# Helical contacts between a minibinder and PyrR

A loop phenylalanine, its ring met by several side chains of one binder helix, was the landmark of this site on the bifunctional protein PyrR. The site combined extended loops with a helical patch bearing acidic residues and a tyrosine.

Target sequence: MSLPNPAELLPRMASDLRAHLAERGIERPRFVGIHTGGIWVAEALLRELGNQEPLGTLDVSFYRDDFTQNGLHPQVRPSALPFEIDGQHLVLVDDVLMSGRTIRAALNELFDYGRPASVTLVCLLDLNARELPIRPDVVGQTLSLGRDERVKLVGPAPLALERKVLSSAS

Starting minibinder, 66 residues: NPLTEAEKKVLRMFAFLKLLHQISKGYAKEIPKTGKATEAQKAFFAFYLKQIEEYNEEVEKLEAQR

Structure prediction before any mutation:
């Protein structure tokens, strides 16, 4: 099964997002990208939409609960939200939705900053492997990988998806 | 297995960053409302960013030893 080309997905994702927001009467959405692939996808979507408003960026390291299970320590990046969160309509962007735990962590972070009026979730890929009731409102492509396979978004220019085979299956 | 001294250092640094992160979120909520960061807030963010850099460097050293 071949991986899609992100450049081919992004125009339709932008069109779907515009329709989603218009249907809900959202005129000035605020974009938040999750480090790091989510930021790249969000930047591309903003370009497709012709939106020049500043992008928010979010690090979720302090809310993730799975880093220590692998004997690894997360890299930390600063979050930057150049707009108020209270009462805003947010578009939260990630690159790959797998279990949903990254999105749960991102929501925890966002609600520490304020109380948004709504959060629209956009993901480039949905791996159909969720462990939480978290689905994207806009998705580039849904696809399933083998048990020992992972996918990585490489960027920022150009964006490309790369398949990775784990050293051992579990 | 017991933690090495390097691993203990990284864990202490992460715990410290967690406290700074909470302070950073408080400031991040204030700045949009006032439209301007104070000198104390600017100094805090400079310090916070340096602590992030130092932590990430220690993580890289630890990962390189494995």
């Amino acid at each position: 099964m071949s991986l899609p080309n992100p450049a081919e997905l992004l125009p339709r994702m932008a069109s779907d997002l515009r329709a989603h927001l218009a249907e809900r009467g959202i005129e000035r959405p605020r974009f938040v990208g999750i480090h790091t692939g989510g930021i790249w996808v969000a930047e591309a979507l903003l370009r497709e939409l012709g939106n020049q408003e500043p992008l928010g960026t979010l690090d979720v390291s302090f809310y993730r609960d799975d880093f220590t299970q692998n004997g690894l320590h997360p890299q930390v990046r600063p979050s930057a939200l150049p707009f108020e969160i209270d009462g805003q309509h947010l578009v939260l962007v990630d690159d790959v939705l797998m279990s949903g735990r990254t999105i749960r962590a991102a929501l925890n972070e966002l609600f520490d900053y304020g109380r948004p009026a709504s959060v629209t979730l956009v993901c480039l890929l949905d791996l159909n492997a969720r462990e939480l009731p978290i689905r994207p409102d806009v998705v580039g492509q849904t696809l399933s990988l083998g048990r020992d396979e992972r996918v990585k978004l490489v960027g920022p220019a150009p964006l490309a998806l790369e398949r990775k085979v784990l050293s051992s299956a579990s | 297995n017991p933690l090495t001294e390097a691993e203990k250092k990284v864990l202490r640094m992460f715990a410290f960053l967690k406290l700074l992160h909470q302070i950073s979120k408080g400031y991040a909520k204030e700045i949009p409302k006032t439209g301007k960061a104070t000198e104390a807030q600017k100094a805090f963010f400079a310090f916070y960013l340096k602590q992030i850099e130092e932590y990430n460097e220690e993580v890289e050293k630890l990962e390189a030893q494995r």

All structures and effects on binding were computed predictions, not measurements.

The binder's first helix ran past target F62 toward E109, D112 and Y113, while its second followed the target loop from H73 to P78. Each mutant was made from, and compared with, the baseline, meaning the best design up to that point.

## 1. L62->V

L62->V was predicted to yield a binder equivalent to the baseline. Leucine, late in the second helix, had rested against target H73. The shorter valine made no lasting contact, suggesting that this peripheral packing contributed little. Leucine was retained.

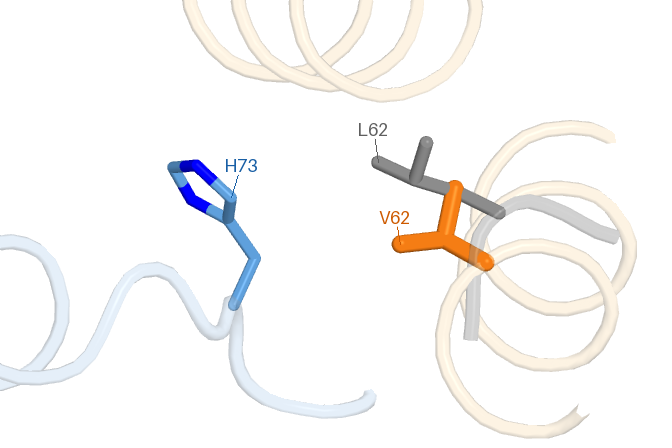
L62->V beside target H73, with the old side chain gray, the new one orange and target residues blue. The close-ups each come from a single predicted structure, whose polar contacts are dashed; the text follows the consensus of the predictions, so the two can differ.

## 2. Y55->K

Taken alone, the Y55->K mutant was expected to bind less tightly than the baseline. Lysine preserved the second-helix tyrosine's hydrogen bond to the target P74 backbone and its packing against V76, but binder L17 lost contact with V76. The rigid ring probably supported this loop better than a flexible chain did.

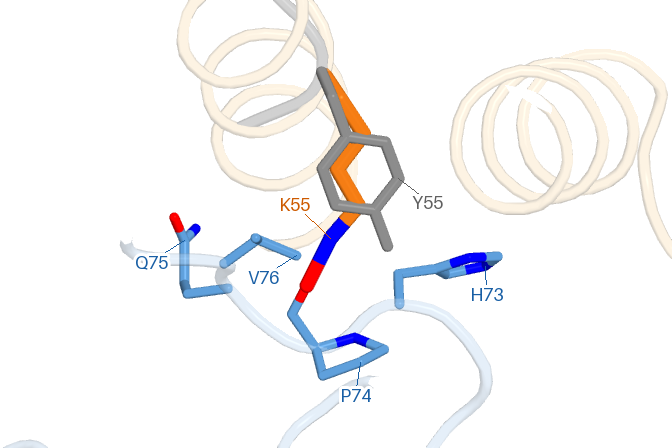
Y55->K with target H73, P74, Q75 and V76.

## 3. Y55->I

With Y55->I, the modelled binder appeared to bind less tightly. Isoleucine could not be placed reliably, leaving its contacts uncertain, although its side chain had no donor to replace the hydrogen bond to target P74. Tyrosine stayed.

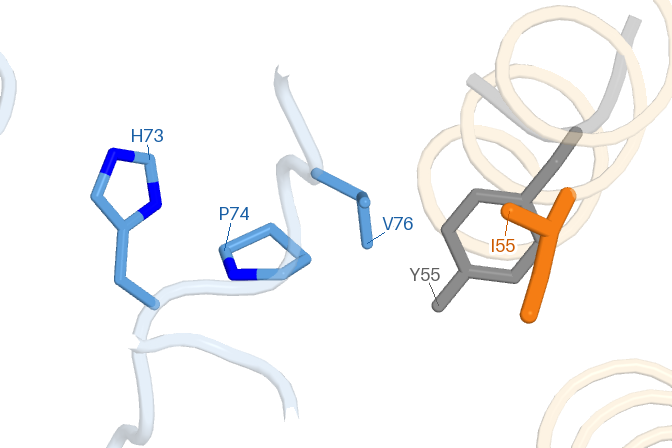
Y55->I with target H73, P74 and V76.

## 4. K18->M

Applied to this binder, K18->M left predicted binding about the same. Both residues lay against target F62 from the first helix, so the contact seemed to depend on a long side chain more than on charge. The change was not adopted.

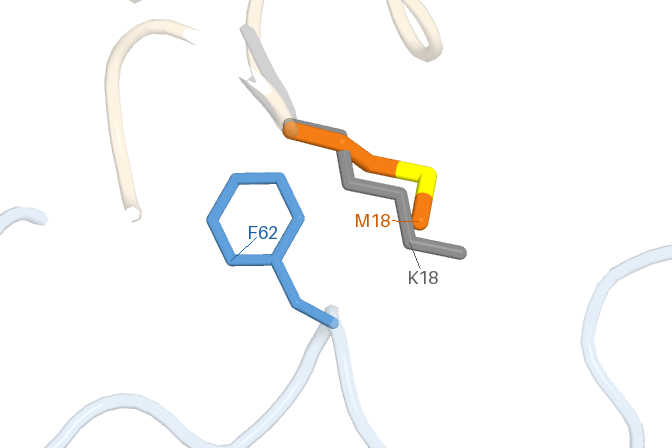
K18->M beside target F62.

## 5. R12->E + K25->I

The R12->E + K25->I mutant was expected to bind more tightly, and became the baseline. Both changes lay in the first helix, where position 12 had no persistent target contact before or after. Isoleucine gave up lysine's salt bridges to target E109 and D112 but still packed against D112 and Y113, and binder N56 gained a backbone hydrogen bond to target Q75.

Exposed salt bridges often barely repay the cost of shedding water, so nonpolar packing may have served better. Neither change, however, was tested separately.

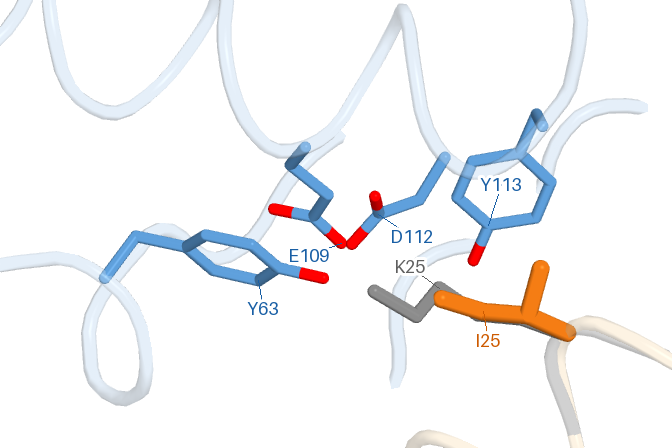
K25->I with target Y63, E109, D112 and Y113.

## 6. I25->K + L49->Y

With I25->K + L49->Y, predicted binding weakened, and the pair was discarded. Lysine restored the salt bridges to target E109 and D112, while tyrosine in the second helix met target P78 as leucine had. Binder F14 lost contact with target S61. The loss in predicted affinity could not be assigned to either change.

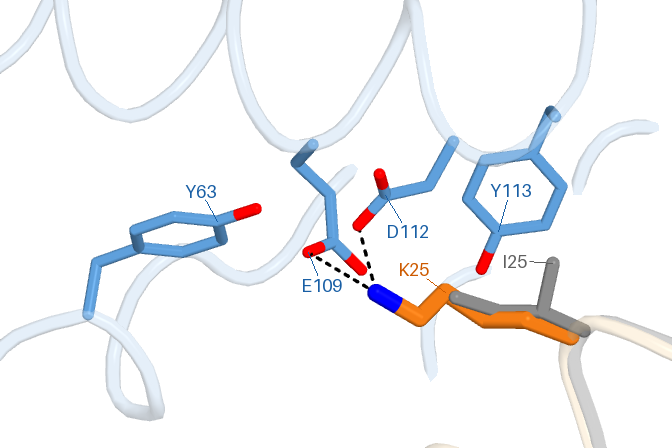
I25->K with target Y63, E109, D112 and Y113.

## 7. I52->R

I52->R yielded a looser binder in the prediction and was set aside. Arginine retained this second-helix position's contacts with target V76 and P78, but binder A28 parted from target Y113, and binder L49 from target P78. A long, charged residue on this nonpolar patch may have disturbed the seating of both helices.

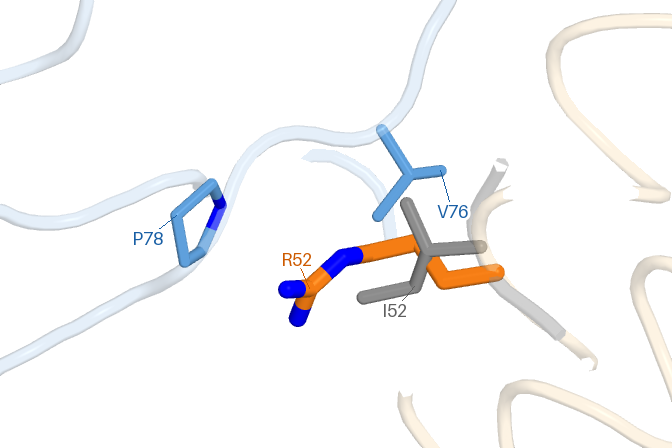
I52->R with target V76 and P78.

## 8. P2->E

On its own, P2->E was expected to loosen binding, so proline remained. Neither residue made a stable target contact from the binder's N-terminal loop, and the contacts did not explain the result.

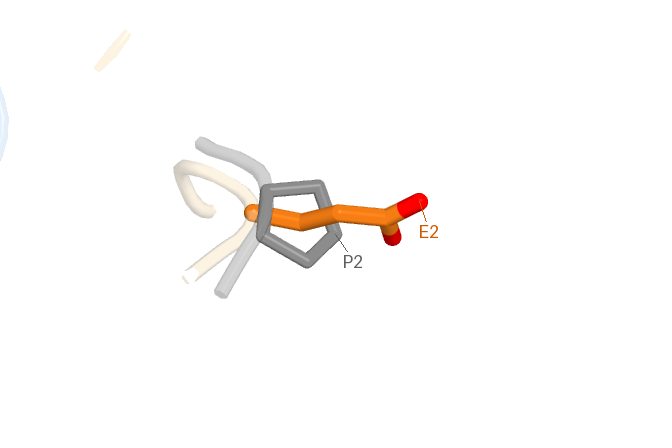
P2->E, with no target residue near enough to be drawn.

## 9. I25->N + E60->S

With I25->N + E60->S, the modelled binder appeared to bind far less tightly. Asparagine touched and hydrogen-bonded to target Y113 but lost isoleucine's packing against D112. In the second helix, serine hydrogen-bonded to target Q75, which glutamate had only grazed, and binder L11 gained contact with target F67. The new polar bonds may not have repaid the lost nonpolar surface, though the two effects were not separated. Neither change was kept.

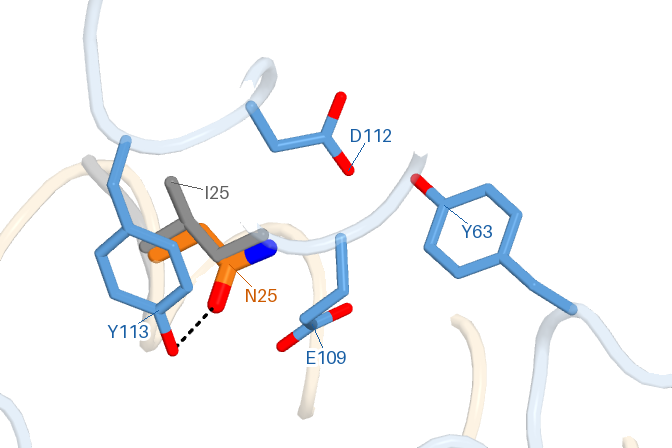
I25->N with target Y63, E109, D112 and Y113.

## 10. H21->K + I25->K

H21->K + I25->K was predicted to yield a looser binder and was dropped. In the first helix, K21 still touched target F62 but exchanged histidine's packing and hydrogen bond with Y63 for a salt bridge to E109 and a bond to the target D59 backbone. Binder K25 again paired with target E109 and D112. Meanwhile, binder F14 left target S61, and binder N56 lost its backbone bond to target Q75. Added charge pairing apparently failed to offset these losses.

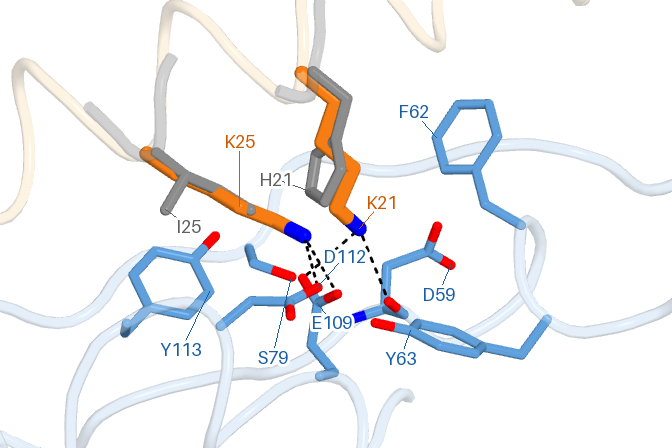
H21->K + I25->K with target D59, F62, Y63, E109, D112 and Y113.

## 11. A28->Q

Taken alone, the A28->Q mutant was expected to bind more tightly, and became the baseline. Alanine, in the first helix, had touched only target Y113. Glutamine kept that contact and hydrogen-bonded to the backbone of target S79 and L81. Its amide, both donor and acceptor, plausibly suited the loop's available peptide groups.

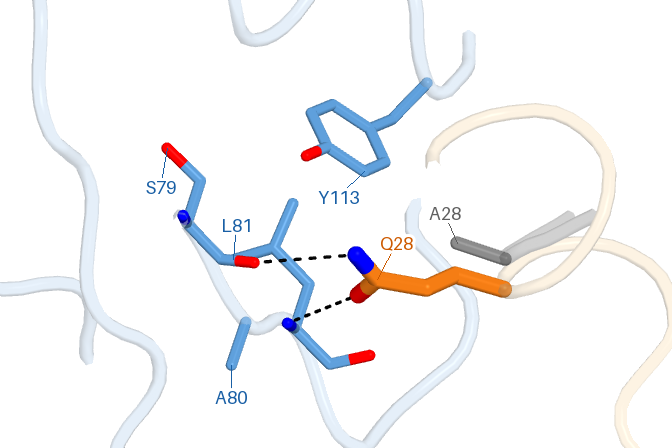
A28->Q with target S79, A80, L81 and Y113.

## 12. H21->I

With H21->I, the binder was predicted to bind less tightly. Histidine had packed against target F62, Y63 and E109 and hydrogen-bonded to Y63, whereas isoleucine kept only F62. Binder F14 gained target F67, but both it and binder L17 lost target V76. These partly polar surroundings probably called for a polar side chain, and histidine stayed.

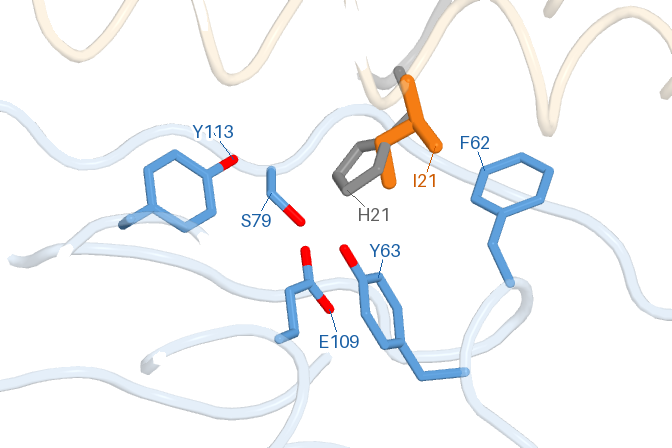
H21->I with target F62, Y63, S79, E109 and Y113.

## 13. E60->W

E60->W yielded a binder computed to match the baseline and was not carried forward. Tryptophan, like glutamate, only brushed target Q75, so its large ring apparently found little surface to cover.

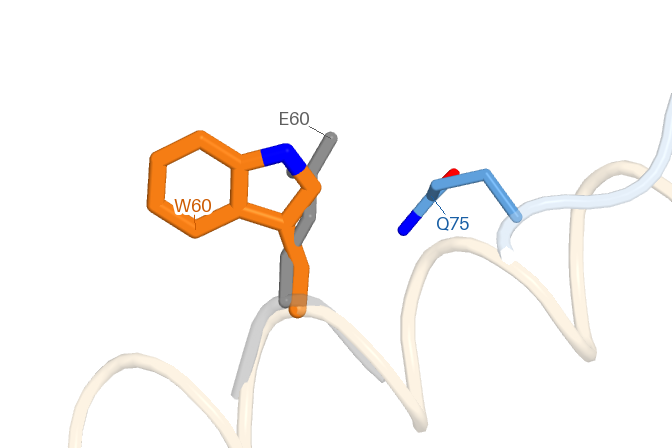
E60->W beside target Q75.

## 14. H21->R

By itself, the H21->R mutant was expected to bind about as tightly as the baseline. Arginine stayed against target F62 and formed salt bridges with E109 and D112. These may have compensated for the lost bonds from binder H21 and Q22 to target Y63, and for binder F14 leaving target S61. Histidine was retained.

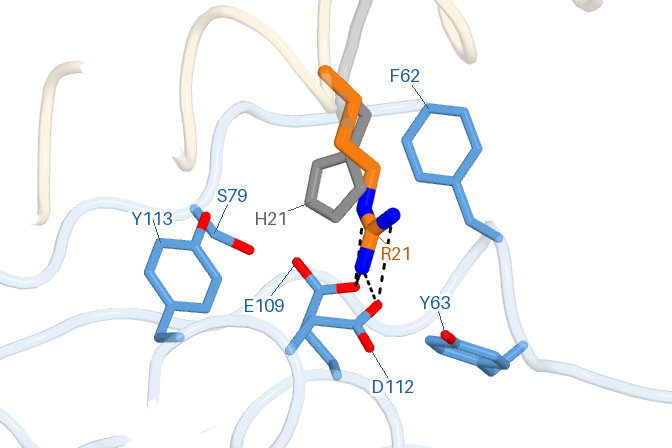
H21->R with target F62, Y63, E109 and D112.

## 15. K18->V + H21->I

With K18->V + H21->I, modelled binding was far weaker, and both changes were rejected. Isoleucine again kept only target F62, and binder F14 and L17 again lost target V76. Valine scarcely reached the F62 ring on which lysine had lain. Since H21->I alone had cost less, length at binder position 18 probably mattered, consistent with the tolerance of methionine.

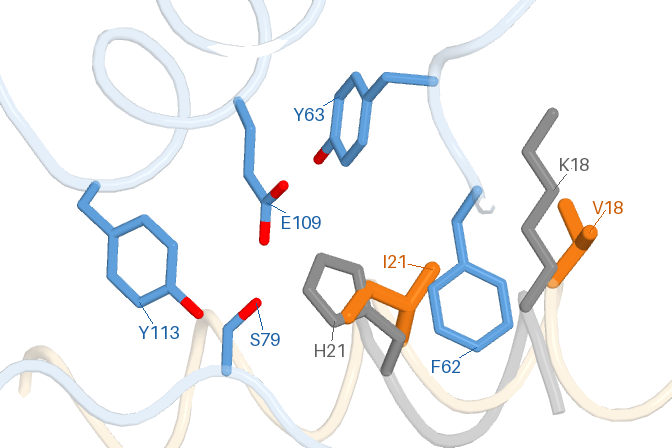
K18->V + H21->I with target F62, Y63, S79, E109 and Y113.

## 16. P32->V

Applied to this binder, P32->V was predicted to yield much tighter binding, and set a new baseline. Proline, late in the first helix, had made no steady contact in the preceding baseline, whereas valine nestled against target P82, F83 and E84. Binder Q28 traded packing on target Y113 for a hydrogen bond, and binder K29 bonded to that tyrosine's backbone. Removing proline's constraint may have let the helix settle against the target.

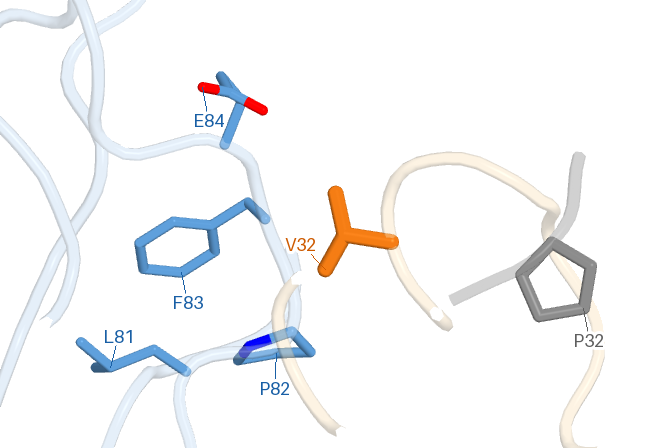
P32->V with target L81, P82, F83 and E84, the old binder overlaid on the new pose.

## 17. R66->N

Taken alone, the R66->N mutant was expected to match the baseline in affinity. The terminal arginine's hydrogen bond to the target G71 backbone vanished without replacement, suggesting that a bond from the chain's end was worth little. Arginine stayed.

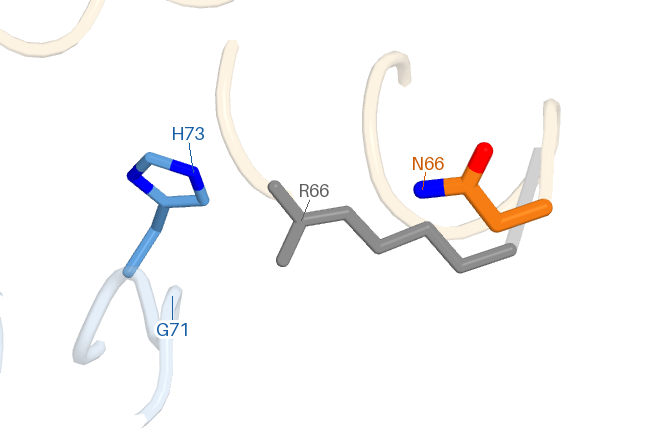
R66->N with target G71 and H73.

## 18. K33->G

With K33->G, the modelled binder appeared to bind just as tightly. Glycine lost the first-helix lysine's salt bridge to target E84, while binder Q28 regained packing against target Y113. The bridge seemed dispensable, but the baseline was unchanged.

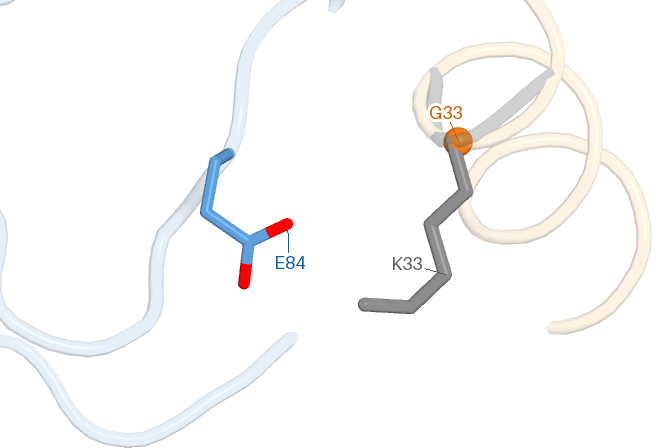
K33->G beside target E84.

## 19. Q28->L

Q28->L was predicted to yield a far looser binder, so glutamine remained. Leucine merely skimmed target S79 and Y113, losing the hydrogen bonds to Y113 and to the S79 and L81 backbone. Binder H21 also lost its contacts with target Y63 and exchanged packing on E109 for a hydrogen bond. As leucine and glutamine are similar in size, the amide was probably the essential feature.

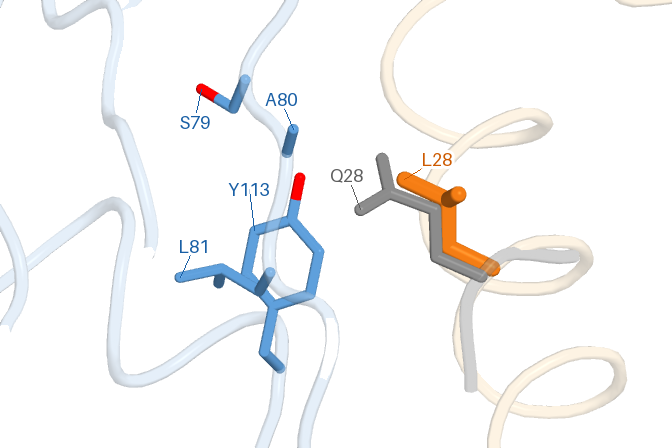
Q28->L with target S79, A80, L81 and Y113.

## The resulting design and the preferences of the site

The best design was mutant 16, carrying R12->E + K25->I + A28->Q + P32->V. It had a confidently modelled interface and was predicted to bind far more tightly than the starting design.

Final sequence: NPLTEAEKKVLEMFAFLKLLHQISIGYQKEIVKTGKATEAQKAFFAFYLKQIEEYNEEVEKLEAQR

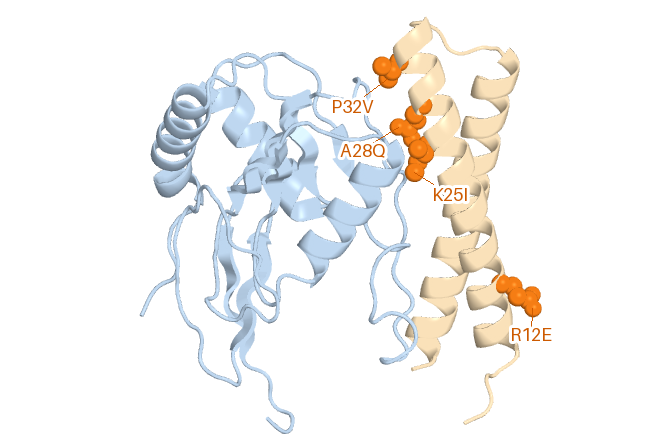
The final complex, with the target pale blue, the binder pale orange and side chains that differ from the start as orange spheres.

On the binder's first helix, the predictions most clearly favored glutamine at 28, bonding to the target's S79 and L81 backbone, and a compact nonpolar residue at 32, against target P82 to E84. Isoleucine was favored at 25, although only ever compared alongside other changes. Around target F62, which binder F14 and L17 also covered, they favored a long side chain at 18 and histidine or arginine at 21. On the second helix, they favored isoleucine at 52 and tyrosine at 55 along the target loop from P74 to P78.

Binder positions 33, 60, 62 and 66 tolerated the replacements tried. The predictions argued against branched nonpolar residues at 21 and 28, proline at 32, positive charge at 52 and 55 and, for unexplained reasons, glutamate at 2. Extra salt bridges to target E109 and D112 never accompanied a predicted gain, and the favored designs instead combined close nonpolar packing with hydrogen bonds to the target's loop backbone.